# Mutating a helical minibinder against a DUF6378 protein

The target was a DUF6378 domain-containing protein from a marine sediment metagenome.

Target sequence: MMLSKKLSSEEALDLICGPRMEFYGPPKENLQDIADTWTPYVKRVLALRGALNATDICTLMIMLKCVRQARGYHRDSTVDVSGYAVLGEVLNEEDSFEVFVLHAADKIENKIERIQFTDRFLPGYFNEGGNGYEPTG

Starting binder sequence: MSEEEREKIEKEMFEKFVEAVKELLKKADSKGSSKKLKREIRKLLFLAEVMFYFDPDDFPEGIPPLELAYEKLAKRVLEEQK

Predicted complex (target, then binder):
């Protein structure tokens, strides 16, 4: 189970279960535009920090969605921009990351899988006297 | 190339990346890497999973930046002293 790029786990579940599988792969000409848009950002980050981190990838994906919307508005791209922006914040704010992982775990019905998922991203959460937040179900 | 073949290739690319990051975490644990470094590796894994499952159409374009981030983390695991 994966976290949504939206603000709520309910919207994330809708994206997973909705018509996400509708095929509309990127047109070939967009690849060069994406590369052109990404290049100055990547060059600057490498000069300043020497490496991309996960937040930088969220920023790059936002830029990708912007390149696609230059061809015209598409709601899925706008939703994706918002989702990556939220994810970028979540990846930098430790309390937000914990909450997002626990919300995603709450959608896993199998208790063993839910614990394994939580331990993967929040190692020791159940052993270290985790916060009082407890998913229902 | 058919859509089924492309989807299979994309899933194989995802699975290979996830395996590489999981192996990097194991190596980081065995070398006693810092909690901060291990947390950065877990966040990269989390992001890759979110991208593959929630944004499958554009996941392949995200692979090069994911690999660049992975390579720097891998170098840090090899070079970091406790």
């Amino acid at each position: 189970m994966m976290l949504s790029k939206k603000l709520s786990s309910e919207e994330a579940l809708d994206l997973i279960c909705g018509p996400r599988m509708e095929f509309y792969g990127p047109p070939k000409e967009n690849l060069q535009d994406i590369a052109d848009t990404w290049t100055p950002y990547v060059k600057r980050v490498l000069a300043l920090r020497g490496a991309l981190n996960a937040t930088d990838i969220c920023t790059l994906m936002i830029m990708l969605k912007c390149v696609r919307q230059a061809r015209g508005y598409h709601r899925d791209s706008t939703v994706d921009v918002s989702g990556y922006a939220v994810l970028g914040e979540v990846l930098n704010e430790e309390d937000s990351f914990e909450v997002f992982v626990l919300h995603a775990a709450d959608k896993i019905e199998n208790k063993i899988e839910r614990i394994q998922f939580t331990d993967r991203f929040l190692p020791g959460y159940f052993n270290e006297g985790g916060n009082g937040y407890e998913p229902t179900g | 190339m058919s859509e089924e073949e492309r989807e299979k290739i994309e899933k194989e690319m995802f699975e290979k990346f996830v395996e590489a990051v999981k192996e990097l975490l194991k190596k980081a644990d065995s070398k006693g890497s810092s909690k901060k470094l291990k947390r950065e590796i877990r966040k990269l894994l989390f992001l890759a999973e979110v991208m593959f499952y929630f944004d499958p159409d554009d996941f392949p374009e995200g692979i090069p930046p994911l690999e660049l981030a992975y390579e720097k983390l891998a170098k840090r695991v090899l070079e970091e002293q406790k």

Every structure and outcome below was predicted by computation, and none was tested in the laboratory.

## Helix 3 and its neighbours

The first design carried p.Ile9Lys/p.Glu71Met/p.Lys72Gln. Binder Lys72 had rested against target Ala51, while Ile9 and Glu71 had no steady partner. These mutations probably left the binder holding the target far less tightly. No reliable bound arrangement emerged, and one small contact hardly explained so large a loss.

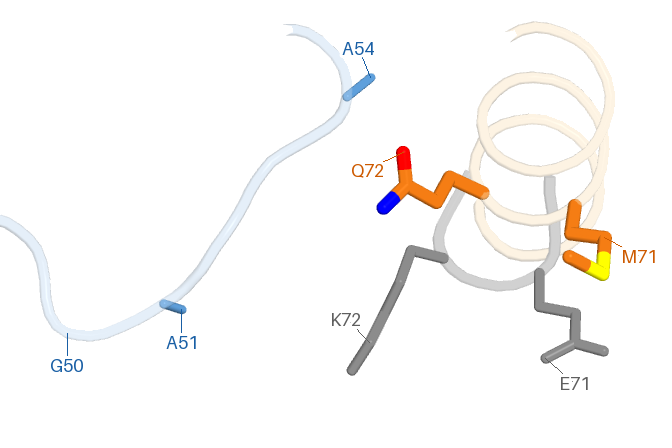
Binder p.Lys72Gln/p.Glu71Met near target Gly50, Ala51 and Ala54, with old side chains gray, new ones orange and target residues blue. Dashes in these pictures mark polar contacts in a single prediction; a bond that most other predictions lack is treated as absent in the text.

In p.Val50Ile/p.Gly62Gln/p.Leu66Val/p.Ala69Ile, binder Val50 had touched target Leu87 and binder Leu66 target Ile57. Gly62 had grazed target Met61, and Ala69 target Leu52 and Ile57. Checked in silico, this looked like a major downgrade. The complex could not be modelled confidently; perhaps the larger side chains crowded a close-fitting surface.

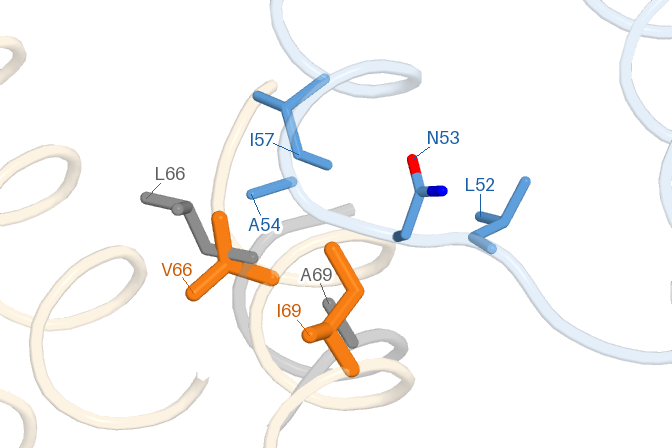
Binder p.Ala69Ile/p.Leu66Val near target Leu52, Ala54 and Ile57.

Next came p.Leu44Phe/p.Val50Leu/p.Asp58Lys/p.Glu61His. Binder Asp58 had formed salt bridges with target Lys65 and Arg68 and touched Leu64. Binder Glu61 had met target Leu31 and Leu64, Val50 had met Leu87, and Leu44 had brushed Ile57. Binding dropped sharply, per the model, and the binder's placement became uncertain. Putting a lysine opposite positive charges was a plausible cause.

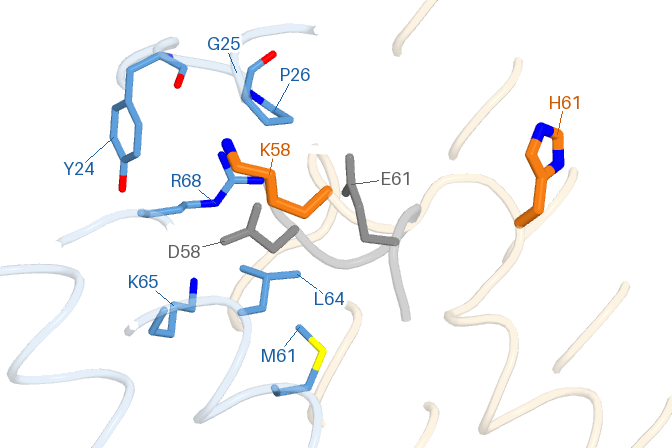
Binder p.Glu61His/p.Asp58Lys, laid onto the parent's pose, near target Leu64, Lys65 and Arg68.

With p.Tyr53Pro/p.Ala69Ser/p.Arg76Glu, only binder Ala69 had bordered the target, lightly, at Leu52 and Ile57. The variant showed much poorer predicted binding and no dependable docking. Proline lacks the backbone hydrogen that helices rely on, so it may have distorted helix 2.

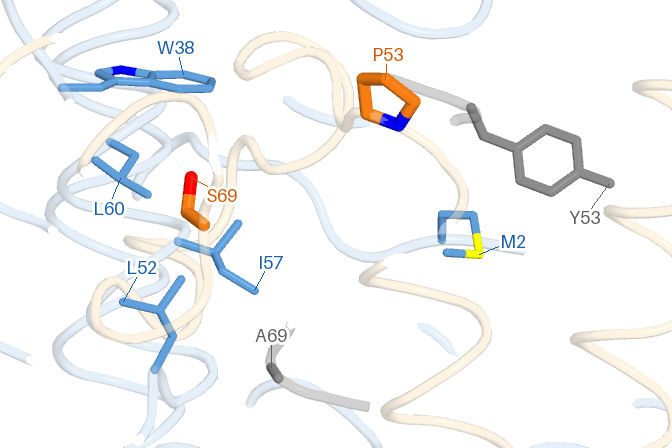
Binder p.Ala69Ser/p.Tyr53Pro, laid onto the parent's pose, near target Trp38, Leu52 and Ile57.

## Helix 2 and the charged contacts

Consider p.Phe52Tyr/p.Tyr53Pro/p.Glu61Phe/p.Arg76Glu, where only binder Glu61 had steady partners, target Leu31 and Leu64. Relative to the parent sequence, still the starting binder, predicted affinity was greatly lowered. The binder shifted: Pro53 met target Gly83, and Phe61 found no lasting contact. Binder Arg39 and Phe46 gained packing, but Lys43 lost its hydrogen bond to target Leu91, Leu47 left target Ala54 and Ile57, and Glu40 approached the like-charged target Glu94. Displacing helix 2 apparently cost more than it gained.

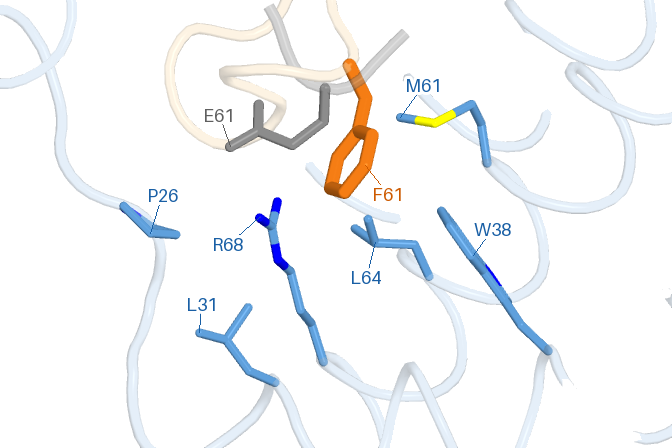
Binder p.Glu61Phe near target Leu31, Leu64 and Arg68.

The design p.Glu49Leu/p.Phe54Pro/p.Asp57Tyr/p.Glu61Arg replaced binder Glu49, which had paired with target Arg120 and leaned on Phe121, and Glu61, beside target Leu31 and Leu64. The other two had no steady contacts. It probably bound far less tightly. No convincing complex formed, perhaps because a salt bridge was removed while a proline entered helix 2.

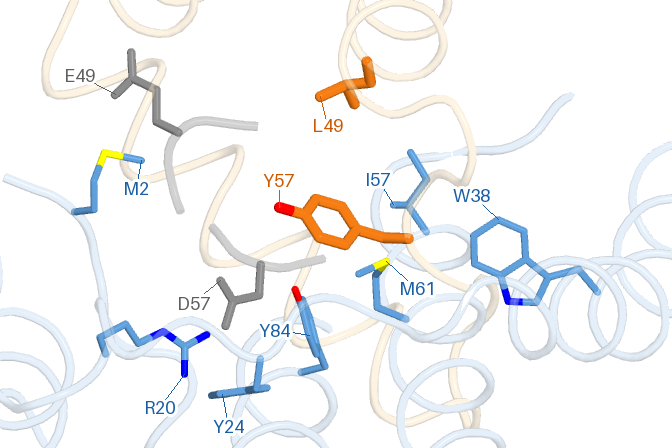
Binder p.Asp57Tyr/p.Glu49Leu, laid onto the parent's pose, with target Arg20, Tyr24 and Tyr84 among the residues drawn.

In p.Arg39Leu/p.Lys43Glu/p.Phe54Glu, binder Arg39 and Lys43 had both formed salt bridges with target Glu94. Lys43 had also touched target Phe97 and Leu91, hydrogen-bonding to the latter's backbone; Phe54 had no steady partner. In silico, this looked like a severe downgrade, without a trustworthy pose. Target Glu94 would have lost its positive partners and faced an acid, a likely source of repulsion.

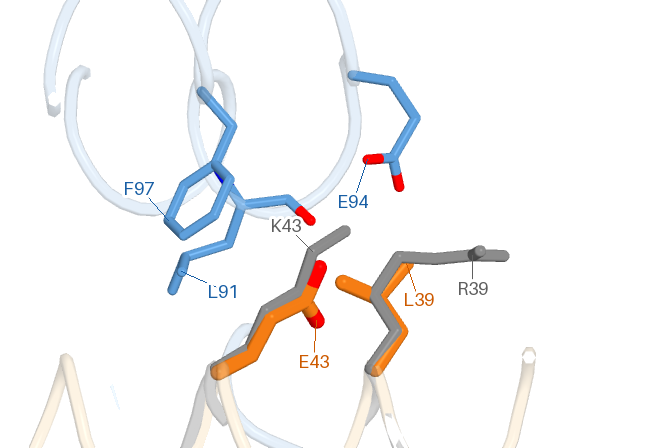
Binder p.Lys43Glu/p.Arg39Leu, laid onto the parent's pose, near target Leu91, Glu94 and Phe97.

The mutations p.Lys43Arg/p.Leu45Gln/p.Leu66Val altered that same lysine, along with binder Leu45, against target Phe121, and Leu66, against target Ile57. Modelled binding fell steeply, and no pose was reliable. Arginine kept the charge, but polar glutamine and shorter valine may have weakened the hydrophobic contacts.

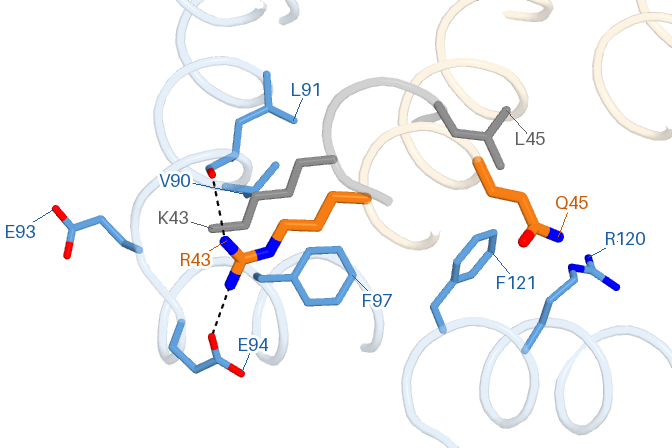
Binder p.Lys43Arg/p.Leu45Gln near target Leu91, Glu94 and Phe121.

Before p.Val50Thr/p.Asp57Ser/p.Asp58Glu, binder Val50 had touched target Leu87, Asp57 had no steady partner, and Asp58 had engaged target Leu64, Lys65 and Arg68. The variant showed poorer predicted binding. In a shifted pose, Thr50 still met Leu87 and Ser57 stayed unengaged, while Glu58 kept Leu64 and Arg68 but lost Lys65. The shorter aspartate may have fitted the basic pair better, although threonine also brought polarity to a greasy contact.

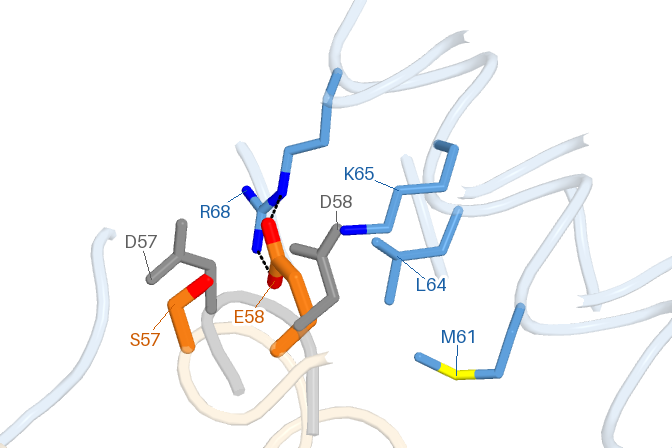
Binder p.Asp58Glu/p.Asp57Ser, with the old binder laid onto the new pose, near target Leu64, Lys65 and Arg68.

## Around target Pro123, Tyr84 and Leu64

Take p.Glu3Arg/p.Arg42Lys/p.Ala69Leu. Binder Arg42 had lain against target Pro123, Ala69 had skimmed target Leu52 and Ile57, and Glu3 had no steady contact. Against the parent sequence, computed affinity was much lower, with no credible placement. Leucine may have been too bulky at 69, though serine had also appeared in a losing design, and the contacts did not settle the cause.

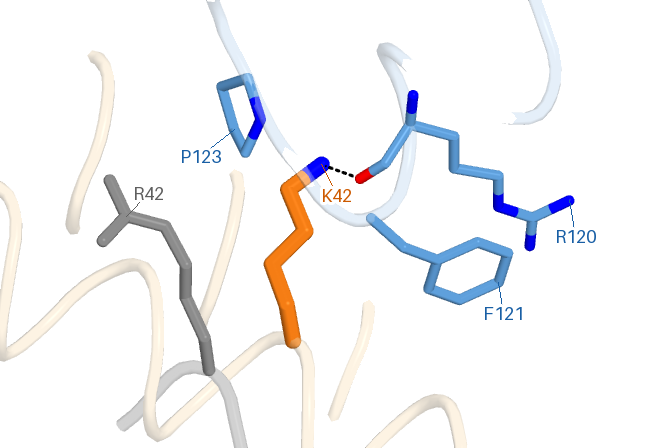
Binder p.Arg42Lys near target Arg120, Phe121 and Pro123.

In p.Arg42Lys/p.Glu49Leu/p.Met51Ser/p.Leu68Trp, binder Arg42 had contacted target Pro123, and Glu49 target Arg120 and Phe121. Met51 had nestled among target Ile57, Met61 and Tyr84, and Leu68 against target Leu52. The binder was expected to hold far less tightly, and its position was unresolved. Serine could have left a hydrophobic pocket empty, compounding the missing salt bridge.

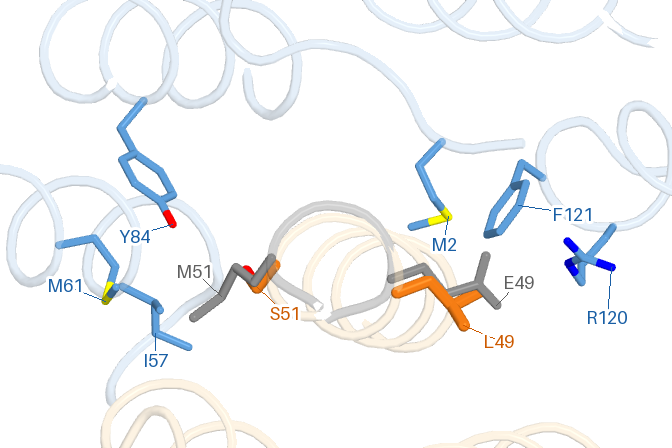
Binder p.Glu49Leu/p.Met51Ser, laid onto the parent's pose, near target Met61, Tyr84 and Arg120.

Of the binder residues in p.Tyr53Asp/p.Phe54Gln/p.Glu61Ala, only Glu61 had steadily touched the target, at Leu31 and Leu64. The in silico check suggested a large downgrade and gave no confident complex. Alanine offered little reach, and losing two aromatic rings may have unsettled the binder's own fold.

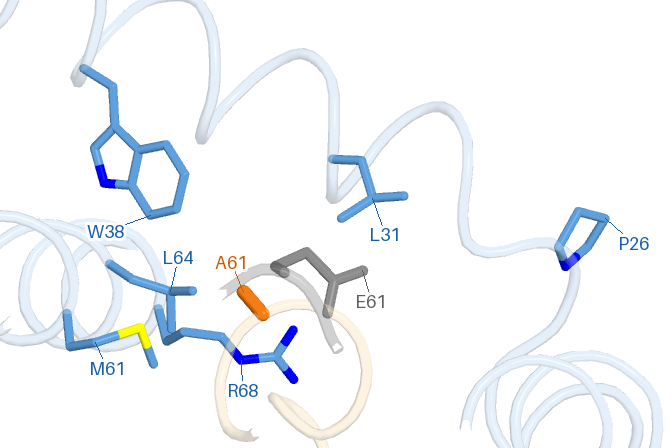
Binder p.Glu61Ala near target Leu31, Leu64 and Arg68.

## Around target Glu94, Ile57 and Met61

Then came p.Glu10Ile/p.Arg39Lys/p.Leu66Phe/p.Lys75Glu. Binder Arg39 had packed and paired with target Glu94, Leu66 had touched target Ile57, and the others had no steady partners. Binding rose, per the model, and this design became the parent sequence. Lys39 kept the salt bridge, Phe66 stayed on Ile57, and Ile10 and Glu75 remained unengaged. Binder Glu67 gained a salt bridge to target Arg20, while Lys43, Met51 and Glu61 lost contact with target Phe97, Ile57 and Leu31, respectively. The larger ring and new charge pair may have helped, but no mutation could be credited alone.

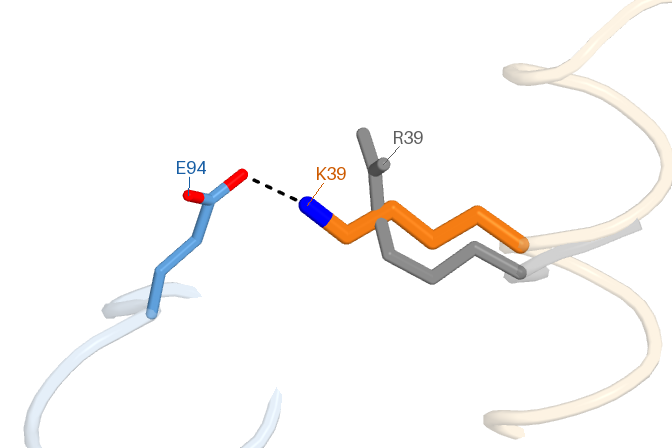
Binder p.Arg39Lys beside target Glu94.

In p.Glu49Phe/p.Val50Ile/p.Ile63Phe/p.Phe66Gln, binder Glu49 had engaged target Arg120 and Phe121. Val50 had touched target Leu87, Phe66 had touched target Ile57, and Ile63 had grazed target Arg20. The variant showed far poorer predicted binding, with no believable docking. Removing a salt bridge and making position 66 polar were both plausible causes.

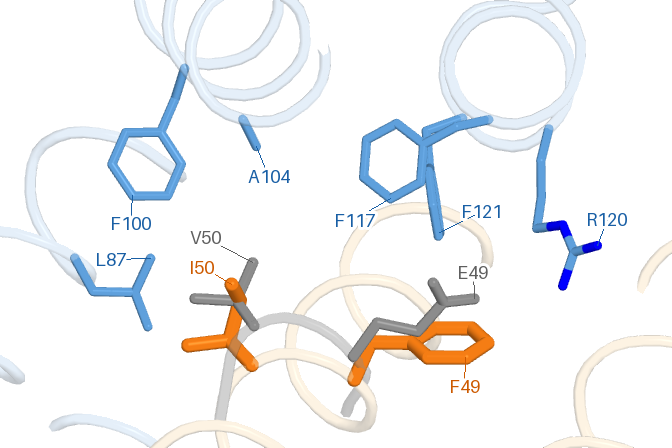
Binder p.Glu49Phe/p.Val50Ile near target Leu87, Arg120 and Phe121.

Consider p.Arg42Ile/p.Leu44Trp/p.Pro65Gly/p.Phe66Ile. Binder Arg42 had rested on target Pro123, Leu44 on Ala54, Pro65 on Trp38 and Leu60, and Phe66 on Ile57. Relative to the parent sequence, predicted affinity fell heavily, and the pose became unreliable. Glycine would have surrendered proline's packing and rigidity, while tryptophan may not have fitted.

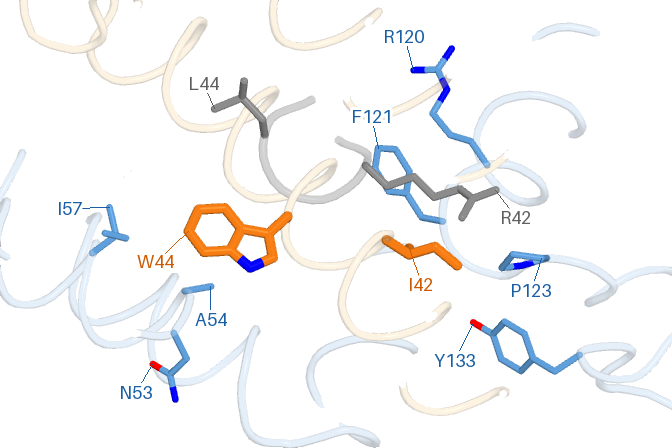
Binder p.Arg42Ile/p.Leu44Trp near target Ala54, Ile57 and Pro123.

The design p.Asp29Glu/p.Glu61Leu/p.Gly62Ala changed binder Glu61, which in this parent had touched target Lys28 and Leu64 and paired with Arg68. Gly62 had skimmed target Met61, and Asp29 had no steady partner. The mutations probably left the binder holding more tightly, and they were kept. Leu61 packed against target Met21 and Leu64, Ala62 still only skimmed Met61, and Glu29 stayed unengaged. Binder Met13 lost contact with target Tyr24, and Asp58 with target Leu64. Leucine's flexible hydrophobic chain may have repaid the lost salt bridge, and alanine may have steadied the helix, but neither was tested alone.

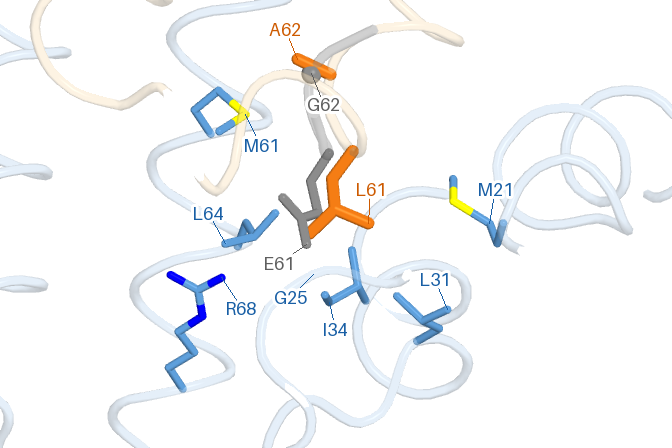
Binder p.Glu61Leu/p.Gly62Ala near target Met21, Met61 and Leu64.

## The interface as a whole

The best design carried p.Glu10Ile/p.Asp29Glu/p.Arg39Lys/p.Glu61Leu/p.Gly62Ala/p.Leu66Phe/p.Lys75Glu. It was predicted to bind better than the starting binder, through a confidently modelled interface.

Final binder sequence: MSEEEREKIIKEMFEKFVEAVKELLKKAESKGSSKKLKKEIRKLLFLAEVMFYFDPDDFPLAIPPFELAYEKLAERVLEEQK

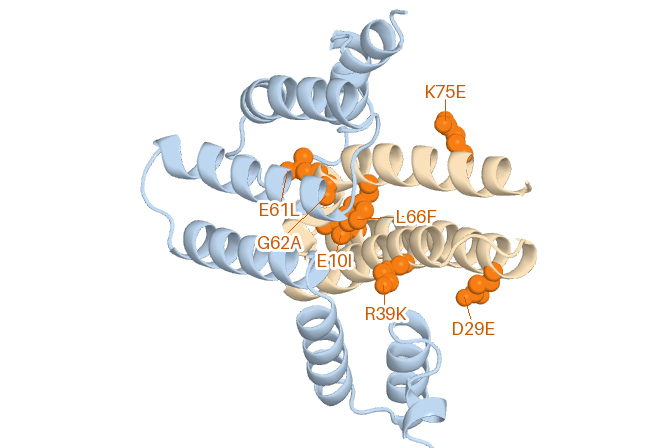
The whole final complex, with the target pale blue, the binder pale orange and side chains differing from the start as orange spheres.

The predictions favored a hydrophobic face built from helices 2 and 3. Binder Leu45 and Phe46 covered target Phe121, with Phe46 also reaching Phe97, Phe100 and Val101. Binder Leu47 and Phe66 met target Ile57, Val50 met Leu87, and Met51 met Met61 and Tyr84. Binder Pro65 sat on target Trp38 and Leu60, and Leu61 on Met21 and Leu64.

Around that face, the models favored complementary charges: binder Lys39 opposite target Glu94, Glu49 opposite Arg120, Glu67 opposite Arg20, and Asp55 and Asp58 opposite Lys65, with Asp58 also reaching Arg68. Binder Lys43 supplied a hydrogen bond to the backbone of target Leu91.

Because mutations came in groups, the warnings are tentative. The predictions disfavored designs with proline in helix 2, reversed charges at binder positions 43 or 58, a hydrophobic residue at 49, polar residues at 45, 50, 51 or 66, or extra bulk at 44, 50 or 69.